# Working through a minibinder interface

The target is a DUF3168 domain-containing protein from Caballeronia: MSANQIVERALKHLADGHVFPDVAEQGVRPPWIVYQFSGGEITVDLSGTLFDYYQARVQIAVWHPTPQGRSSLMQKVLHALIAPDVGAVPLGAPGDVYEHETQLHGSRVDVNLWCKF

The starting design is an 83-residue helical minibinder: SIREIVERFVEELKQSKQDEEVYQKFVKELVIELEKEGISDKKIIRVLSSLFELYLVVKEYKKNGVGEERIKEIIEEIERIVN

Folding the sequences together gives this model.
């Protein structure tokens, strides 16, 4: 299962299913979640084996009309990603932001997760 | 043994200035041993996730001396995954 599929499956129940790679679809009403793989992939040479493991870095942003809803949604995102069946490791606390163009409250976090090809 | 490999990882990382190289070395070593012991791919992923958490905790310990108990907890967690 690819890193994209892992993240999408883990988060698809949140934000009324408004979970998108990179950018939200045009016309979607907040709240929504976007995720972006930012590189940081570490290729592990397992030559002579059938196993290829790699580590992915994922940036996740939540967007919500209220600061309280933003924080609640980010907590739900983190709980879903750190669950043992996903095993993501946060690289720091979420950072909050306000987007004036959309008047939405955002929060961003980076996580690493191990995947098999 | 898996525990011995993880304990060596912690000790080498504590003394290293090339932390990522130590991490990658032990990821390879640990995967080889886990596969030899017949550990499932799902469990290998869980061990690697815990090893990355351990990597971060040991780096913090090197910087400020914090997290020795967490280091021990993660080693025990890795043992539980494998058993």
């Amino acid at each position: 299962m690819s890193a994209n599929q892992i993240v999408e499956r883990a988060l698809k129940h949140l934000a009324d299913g408004h979970v998108f790679p990179d950018v939200a679809e045009q016309g979607v009403r907040p709240p929504w979640i976007v995720y972006q793989f930012s590189g940081g992939e570490i290729t592990v040479d397992l030559s002579g084996t059938l196993f290829d493991y790699y580590q992915a870095r994922v940036q996740i942003a939540v967007w919500h009309p209220t600061p309280q809803g933003r924080s609640s949604l980010m907590q739900k995102v983190l709980h879903a990603l750190i669950a043992p069946d996903v095993g993501a490791v946060p690289l720091g606390a979420p950072g909050d932001v306000y987007e004036h163009e959309t008047q939405l409250h955002g929060s961003r976090v980076d996580v690493n997760l191990w995947c098999k090809f | 043994s898996i525990r011995e490999i993880v304990e060596r990882f912690v000790e080498e990382l504590k003394q290293s200035k090339q932390d990522e190289e130590v991490y990658q070395k032990f990821v390879k070593e640990l995967v080889i041993e886990l596969e030899k012991e017949g550990i499932s791919d799902k469990k290998i992923i869980r061990v690697l996730s815990s090893l990355f958490e351990l990597y971060l905790v040991v780096k913090e310990y090197k910087k400020n001396g914090v997290g020795e108990e967490r280091i021990k907890e993660i080693i025990e967690e890795i043992e539980r995954i494998v058993n």

The site combines strand residues of the target, including Tyr53, Asn112, Trp114 and Lys116, with loop residues such as Thr43, Phe51, Gly87, Val89 and Leu91. The binder faces it with helices 2 and 3. All structures and binding effects here are computed rather than measured, so they may be mistaken. Each trial makes replacements in the current lead, the best binder design so far, and is judged against it.

## Trial 1

Binder Phe52 rests against target Gln55, Val89, Leu91 and Asn112. What follows from changing phenylalanine 52 to lysine?

The result is a large predicted loss, and the starting design stays. The model cannot place the variant reliably, probably because a flexible, charged chain is a poor partner for nonpolar Val89 and Leu91 on the target.

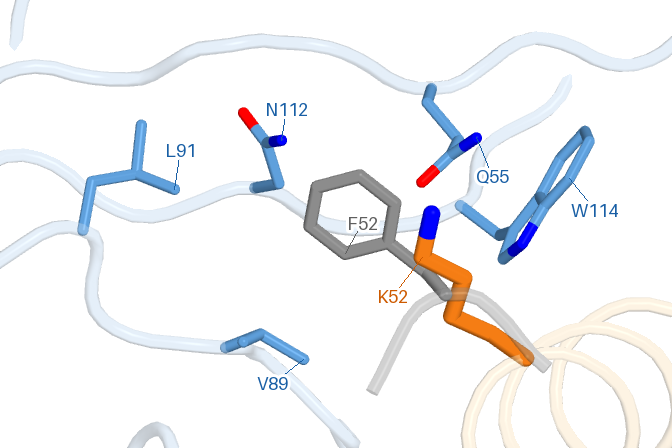
Phenylalanine 52 (gray) to lysine (orange), with target Val89, Leu91 and Asn112 in blue. These views use one predicted model apiece and draw its polar contacts as dashes; the text counts only contacts that most of the models share.

## Trial 2

Facing the same four target residues, how does phenylalanine 52 to histidine fare?

It is expected to reduce affinity, though less than lysine, and is dropped. His52 hydrogen-bonds to target Gln55 and still meets Val89 and Asn112, but loses Leu91. A smaller, more polar ring seems to preserve only part of the fit.

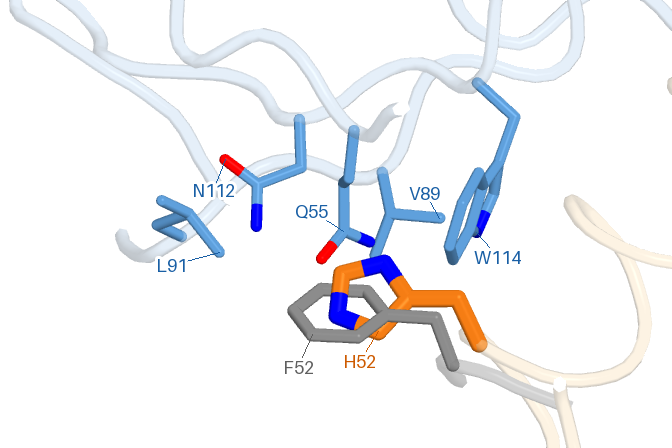
Phenylalanine 52 to histidine, beside target Gln55, Val89 and Leu91.

## Trial 3

Binder Val27 touches target Trp114, Lys28 grazes target Val44 and Asp45, and Ser49 hydrogen-bonds to the target backbone at Gly87. What comes of valine 27 to tyrosine, lysine 28 to phenylalanine and serine 49 to asparagine?

Together they give a predicted gain, and this design becomes the current lead. Tyr27 keeps target Trp114, adds Phe51 and hydrogen-bonds to Thr43. Phe28 lies against target Asp45 and Phe51, while Asn49 hydrogen-bonds to the target backbone at Val86 and Trp114. Wider aromatic packing and an amide suited to exposed backbone may both help, but their shares cannot be separated.

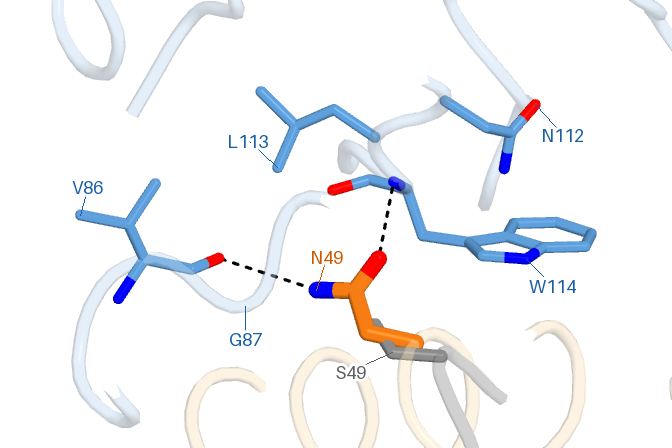
Serine 49 to asparagine, with target Val86, Gly87 and Trp114.

## Trial 4

Binder Asn49 now bonds to that backbone and sits against target Gly87 and Trp114. What does asparagine 49 to tryptophan do?

The variant is far less likely to bind, by the model, so Asn49 stays. No dependable complex emerges. The bulky indole presumably crowds a spot close to the target backbone and cannot reproduce the amide's hydrogen bonds.

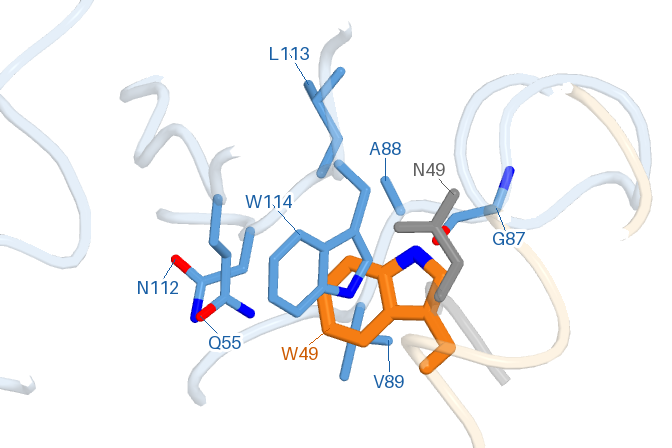
Asparagine 49 to tryptophan, near target Gly87, Val89 and Trp114.

## Trial 5

Binder Phe28 touches target Asp45 and Phe51. Binder Asp41 hydrogen-bonds to target Tyr53 and forms a salt bridge with target Lys116, while binder Ile44 leans on that same tyrosine. What happens with phenylalanine 28 to arginine, aspartate 41 to glutamate and isoleucine 44 to methionine?

A predicted loss follows, and none is kept. Arg28 touches only target Thr43. Glu41 retains the salt bridge without the hydrogen bond, and Met44 still meets target Tyr53. Among other shifts, binder Ile45 trades target Trp114 for Cys115, and binder Tyr23 gains target Gln55. The missing aromatic packing and Tyr53 bond are plausible causes, though neither is isolated.

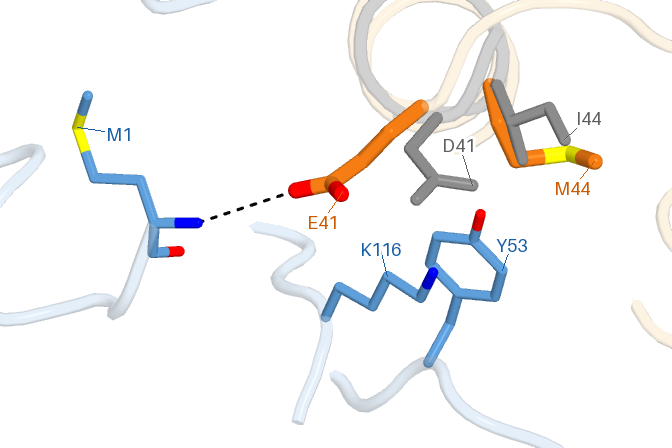
Aspartate 41 to glutamate and isoleucine 44 to methionine, with target Tyr53 and Lys116.

## Trial 6

In the current lead, Phe52 covers target Val89, Leu91 and Asn112. What is the effect of phenylalanine 52 to leucine?

This replacement is expected to reduce affinity sharply and is discarded. The model finds no convincing binding arrangement. Since leucine is also nonpolar yet fares worse than histidine did, the patch appears to favor a flat ring as well as hydrophobicity.

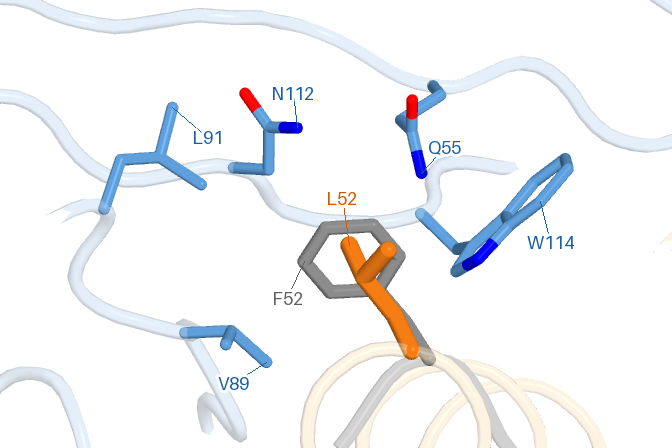
Phenylalanine 52 to leucine, beside target Val89, Leu91 and Asn112.

## Trial 7

Binder Tyr23 lies against target Trp114 and hydrogen-bonds to it. How does the design respond to tyrosine 23 to isoleucine?

By the model it is less likely to bind, and Tyr23 remains. Ile23 has no lasting contact with the target, and binder Leu48 loses its backbone hydrogen bond to target Trp114. Binder Tyr27 switches its hydrogen bond from target Thr43 to Gln55. Isoleucine probably lacks the reach and polar tip that suit this position.

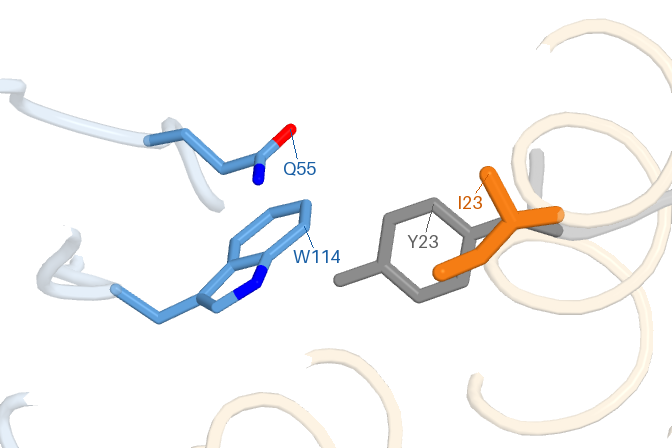
Tyrosine 23 to isoleucine, with target Gln55 and Trp114.

## Trial 8

Binder Tyr27 meets target Thr43, Phe51 and Trp114, binder Ile44 meets target Tyr53, and binder Phe52 and Glu53 share target Val89. What results from tyrosine 27 to threonine, isoleucine 44 to leucine, phenylalanine 52 to valine and glutamate 53 to tyrosine?

The predicted loss is large, leaving the current lead in place. The complex is too uncertain to assign contacts. Removing two interface rings is a likely cause, although the other replacements could contribute.

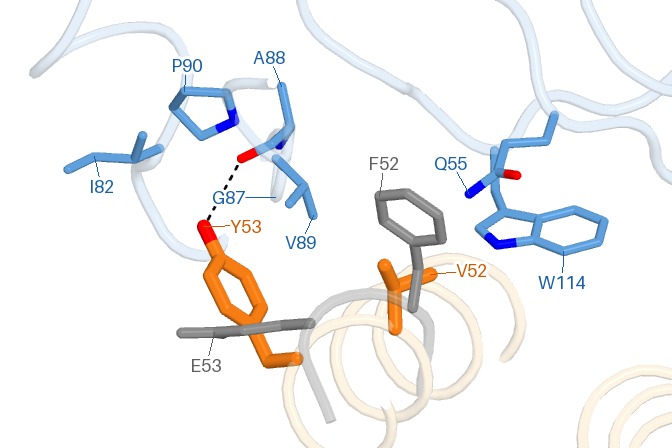
Phenylalanine 52 to valine and glutamate 53 to tyrosine, near target Gln55, Val89 and Trp114.

## Trial 9

Binder Tyr23 still packs against and hydrogen-bonds to target Trp114. What about tyrosine 23 to tryptophan?

Binding becomes much less likely in the model, and the replacement is set aside. The binder has no reliable placement. Taken with isoleucine, this suggests that tyrosine's particular size and hydroxyl matter, and that being aromatic is not enough.

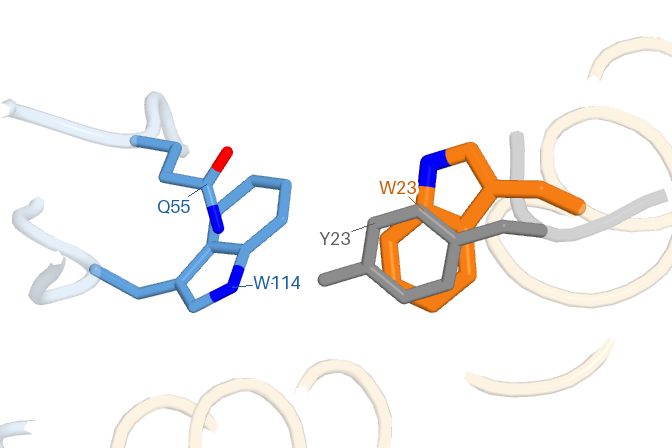
Tyrosine 23 to tryptophan, beside target Gln55 and Trp114.

## Trial 10

Binder Leu48 contacts target Tyr53 and Trp114, binder Phe52 covers the target's Val89 and Leu91 patch, and binder Glu53 also touches that valine. What follows from leucine 48 to glutamine, phenylalanine 52 to valine and glutamate 53 to glutamine?

The set is expected to reduce affinity greatly and is not carried forward. No trustworthy bound structure is obtained. A polar amide against two target rings, combined with a smaller residue at 52, may undermine the nonpolar center of the interface.

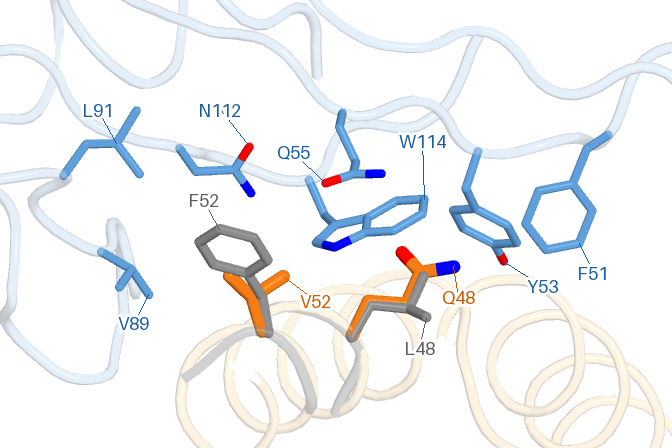
Phenylalanine 52 to valine and leucine 48 to glutamine, overlaid on the earlier design's pose, with target Tyr53, Val89 and Trp114.

## Trial 11

Binder Gln24 touches target Thr43, whereas binder Val6, Glu29 and Glu37 have no regular partner on the target. What comes of valine 6 to alanine, glutamine 24 to glutamate, glutamate 29 to isoleucine and glutamate 37 to leucine?

They bring a large predicted loss and are dropped. Glu24 loses target Thr43, and the other three still make no consistent contact. So small a change at the interface does not readily explain the size of the loss.

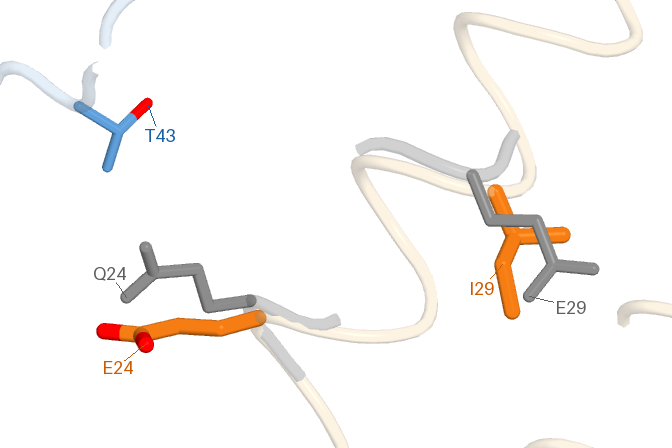
Glutamine 24 to glutamate and glutamate 29 to isoleucine, with target Thr43.

## Trial 12

Binder Asp41, Ile44 and Leu48 all contact target Tyr53, with Asp41 also pairing with target Lys116 and Leu48 meeting target Trp114. Binder Glu53 touches target Val89. How do aspartate 41 to arginine, isoleucine 44 to valine, leucine 48 to tyrosine and glutamate 53 to tryptophan fare?

The model finds this variant far less likely to bind, so the current lead stands. Its position on the target is unresolved. Arg41 may repel target Lys116, and Tyr48 may crowd the target's rings, but no one replacement can be blamed.

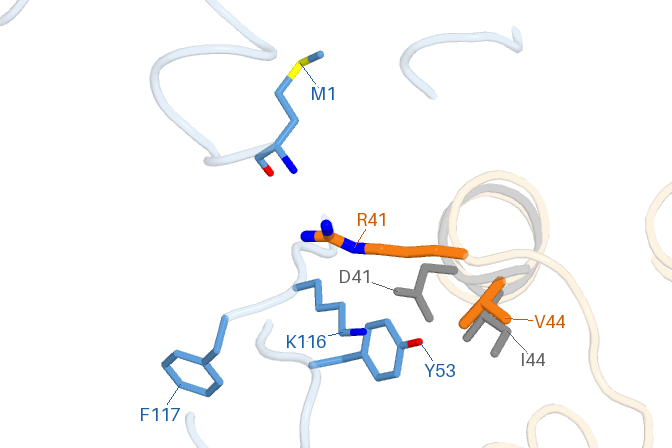
Aspartate 41 to arginine and isoleucine 44 to valine, overlaid on the earlier design's pose, with target Tyr53 and Lys116.

## Trial 13

Binder Glu33, in helix 2, makes no sustained contact with the target. What does glutamate 33 to aspartate do?

It is expected to enhance affinity and joins the current lead. Asp33 keeps the negative charge on a shorter side chain and likewise has no stable target partner, so the contacts leave this result unexplained.

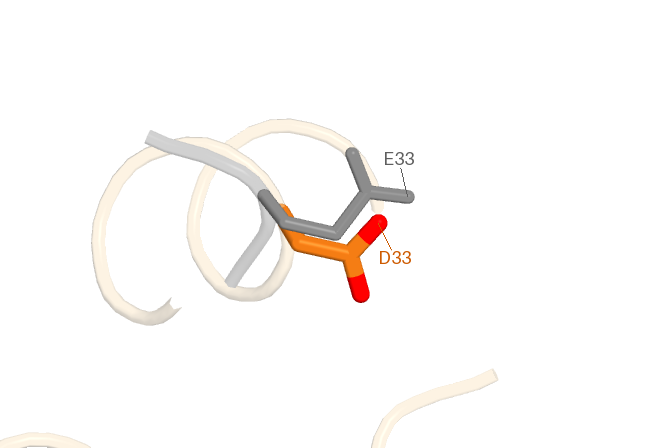
Glutamate 33 to aspartate, with no target residue near enough to draw.

## Trial 14

Binder Ile45 rests on target Tyr53 and Trp114, and binder Arg46 brushes target Pro84. The binder's loop residue Lys17 and helix 2 residue Glu37 lack regular target contacts. What happens with lysine 17 to proline, glutamate 37 to leucine, isoleucine 45 to valine and arginine 46 to leucine?

The outcome is a predicted gain, and all four enter the current lead. Val45 keeps both target rings and adds Cys115, while Leu46 only skims target Pro84, Asp85 and Val86. Valine may seat more snugly, and proline may stiffen the loop, though neither is tested alone. Leu37 also appears in the losing set of trial 11, a reminder that a group's result says little about each member.

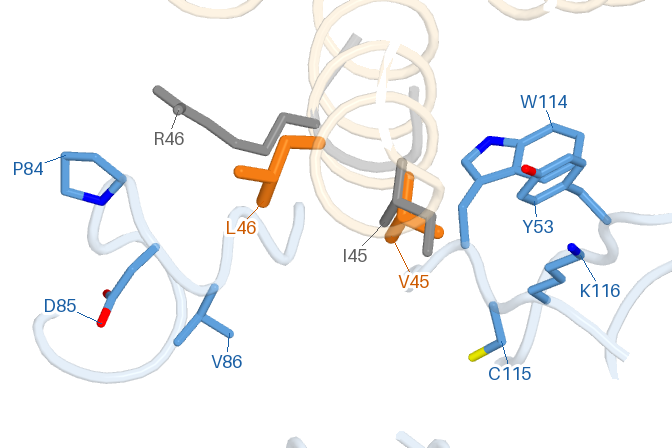
Isoleucine 45 to valine and arginine 46 to leucine, with target Tyr53, Pro84, Trp114 and Cys115.

## Trial 15

Binder Phe52 continues to cover target Val89, Leu91 and Asn112. What is the effect of phenylalanine 52 to threonine?

A large predicted loss keeps Phe52 in place. Thr52 hydrogen-bonds to target Trp114 and retains Val89 and Asn112, but misses Leu91. Binder Tyr23 also loses its hold on target Trp114. As with histidine, a new hydrogen bond apparently cannot make up for the broad nonpolar ring.

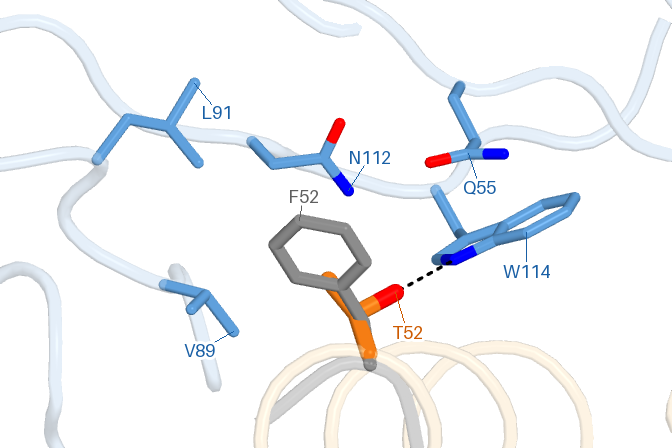
Phenylalanine 52 to threonine, beside target Val89, Leu91 and Trp114.

## Trial 16

Binder Tyr23, Tyr27 and Asn49 all touch target Trp114 and hydrogen-bond to the target, while binder Phe52 occupies its usual patch. What results from tyrosine 23 to phenylalanine, tyrosine 27 to aspartate, asparagine 49 to isoleucine and phenylalanine 52 to serine?

These replacements are expected to reduce affinity steeply, and none is adopted. The model yields no credible complex. Losing several hydrogen-bonding groups and two rings at once probably leaves too little to orient the binder.

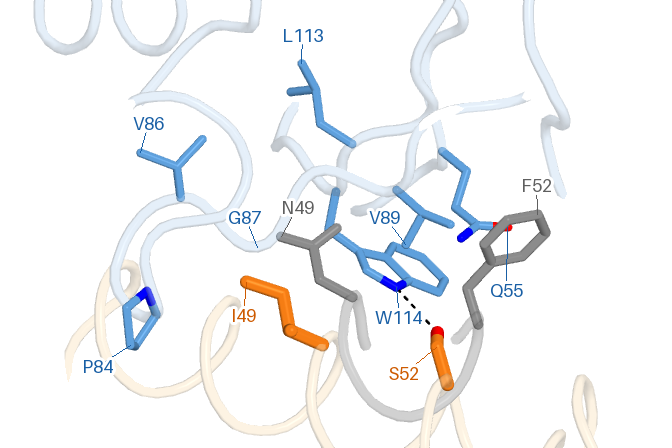
Asparagine 49 to isoleucine and phenylalanine 52 to serine, near target Val86, Gly87, Val89 and Trp114.

## The resulting design

The best design comes from trial 14 and shows a large predicted gain over the start. It carries Pro17, Tyr27, Phe28, Asp33, Leu37, Val45, Leu46 and Asn49.

Its sequence is: SIREIVERFVEELKQSPQDEEVYQKFYFELVIDLEKLGISDKKIVLVLNSLFELYLVVKEYKKNGVGEERIKEIIEEIERIVN

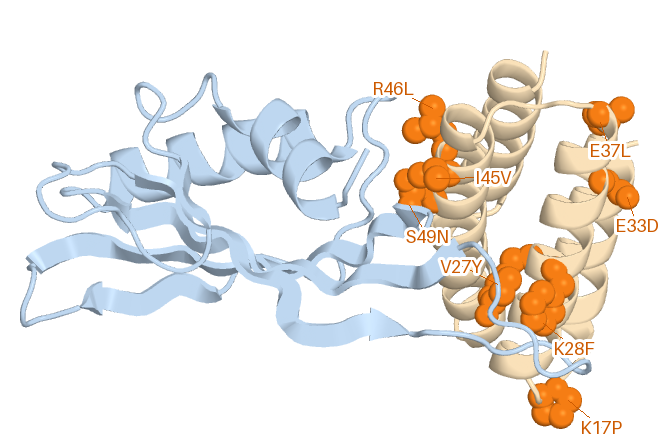
The final complex, with the target pale blue, the binder pale orange and side chains that differ from the start as orange spheres.

The predictions favor a binder that surrounds target Tyr53 and Trp114. On helix 3, that means aliphatic side chains at 44, 45 and 48, aspartate at 41 to reach target Tyr53 and Lys116, and a compact hydrogen-bonding residue such as asparagine at 49. At 52, phenylalanine outperforms every alternative tried against target Val89 and Leu91. On helix 2, they favor tyrosine at 23 against target Trp114, with Tyr27, Phe28 and Val31 gathered around target Phe51.

Single replacements argue against smaller, polar or charged residues at binder position 52, tryptophan at 23 or 49, and isoleucine at 23. With less certainty, since these changes come in groups, the predictions also disfavor positive charge at 41, polar or oversized residues at 48, and giving up the rings at 27 and 28.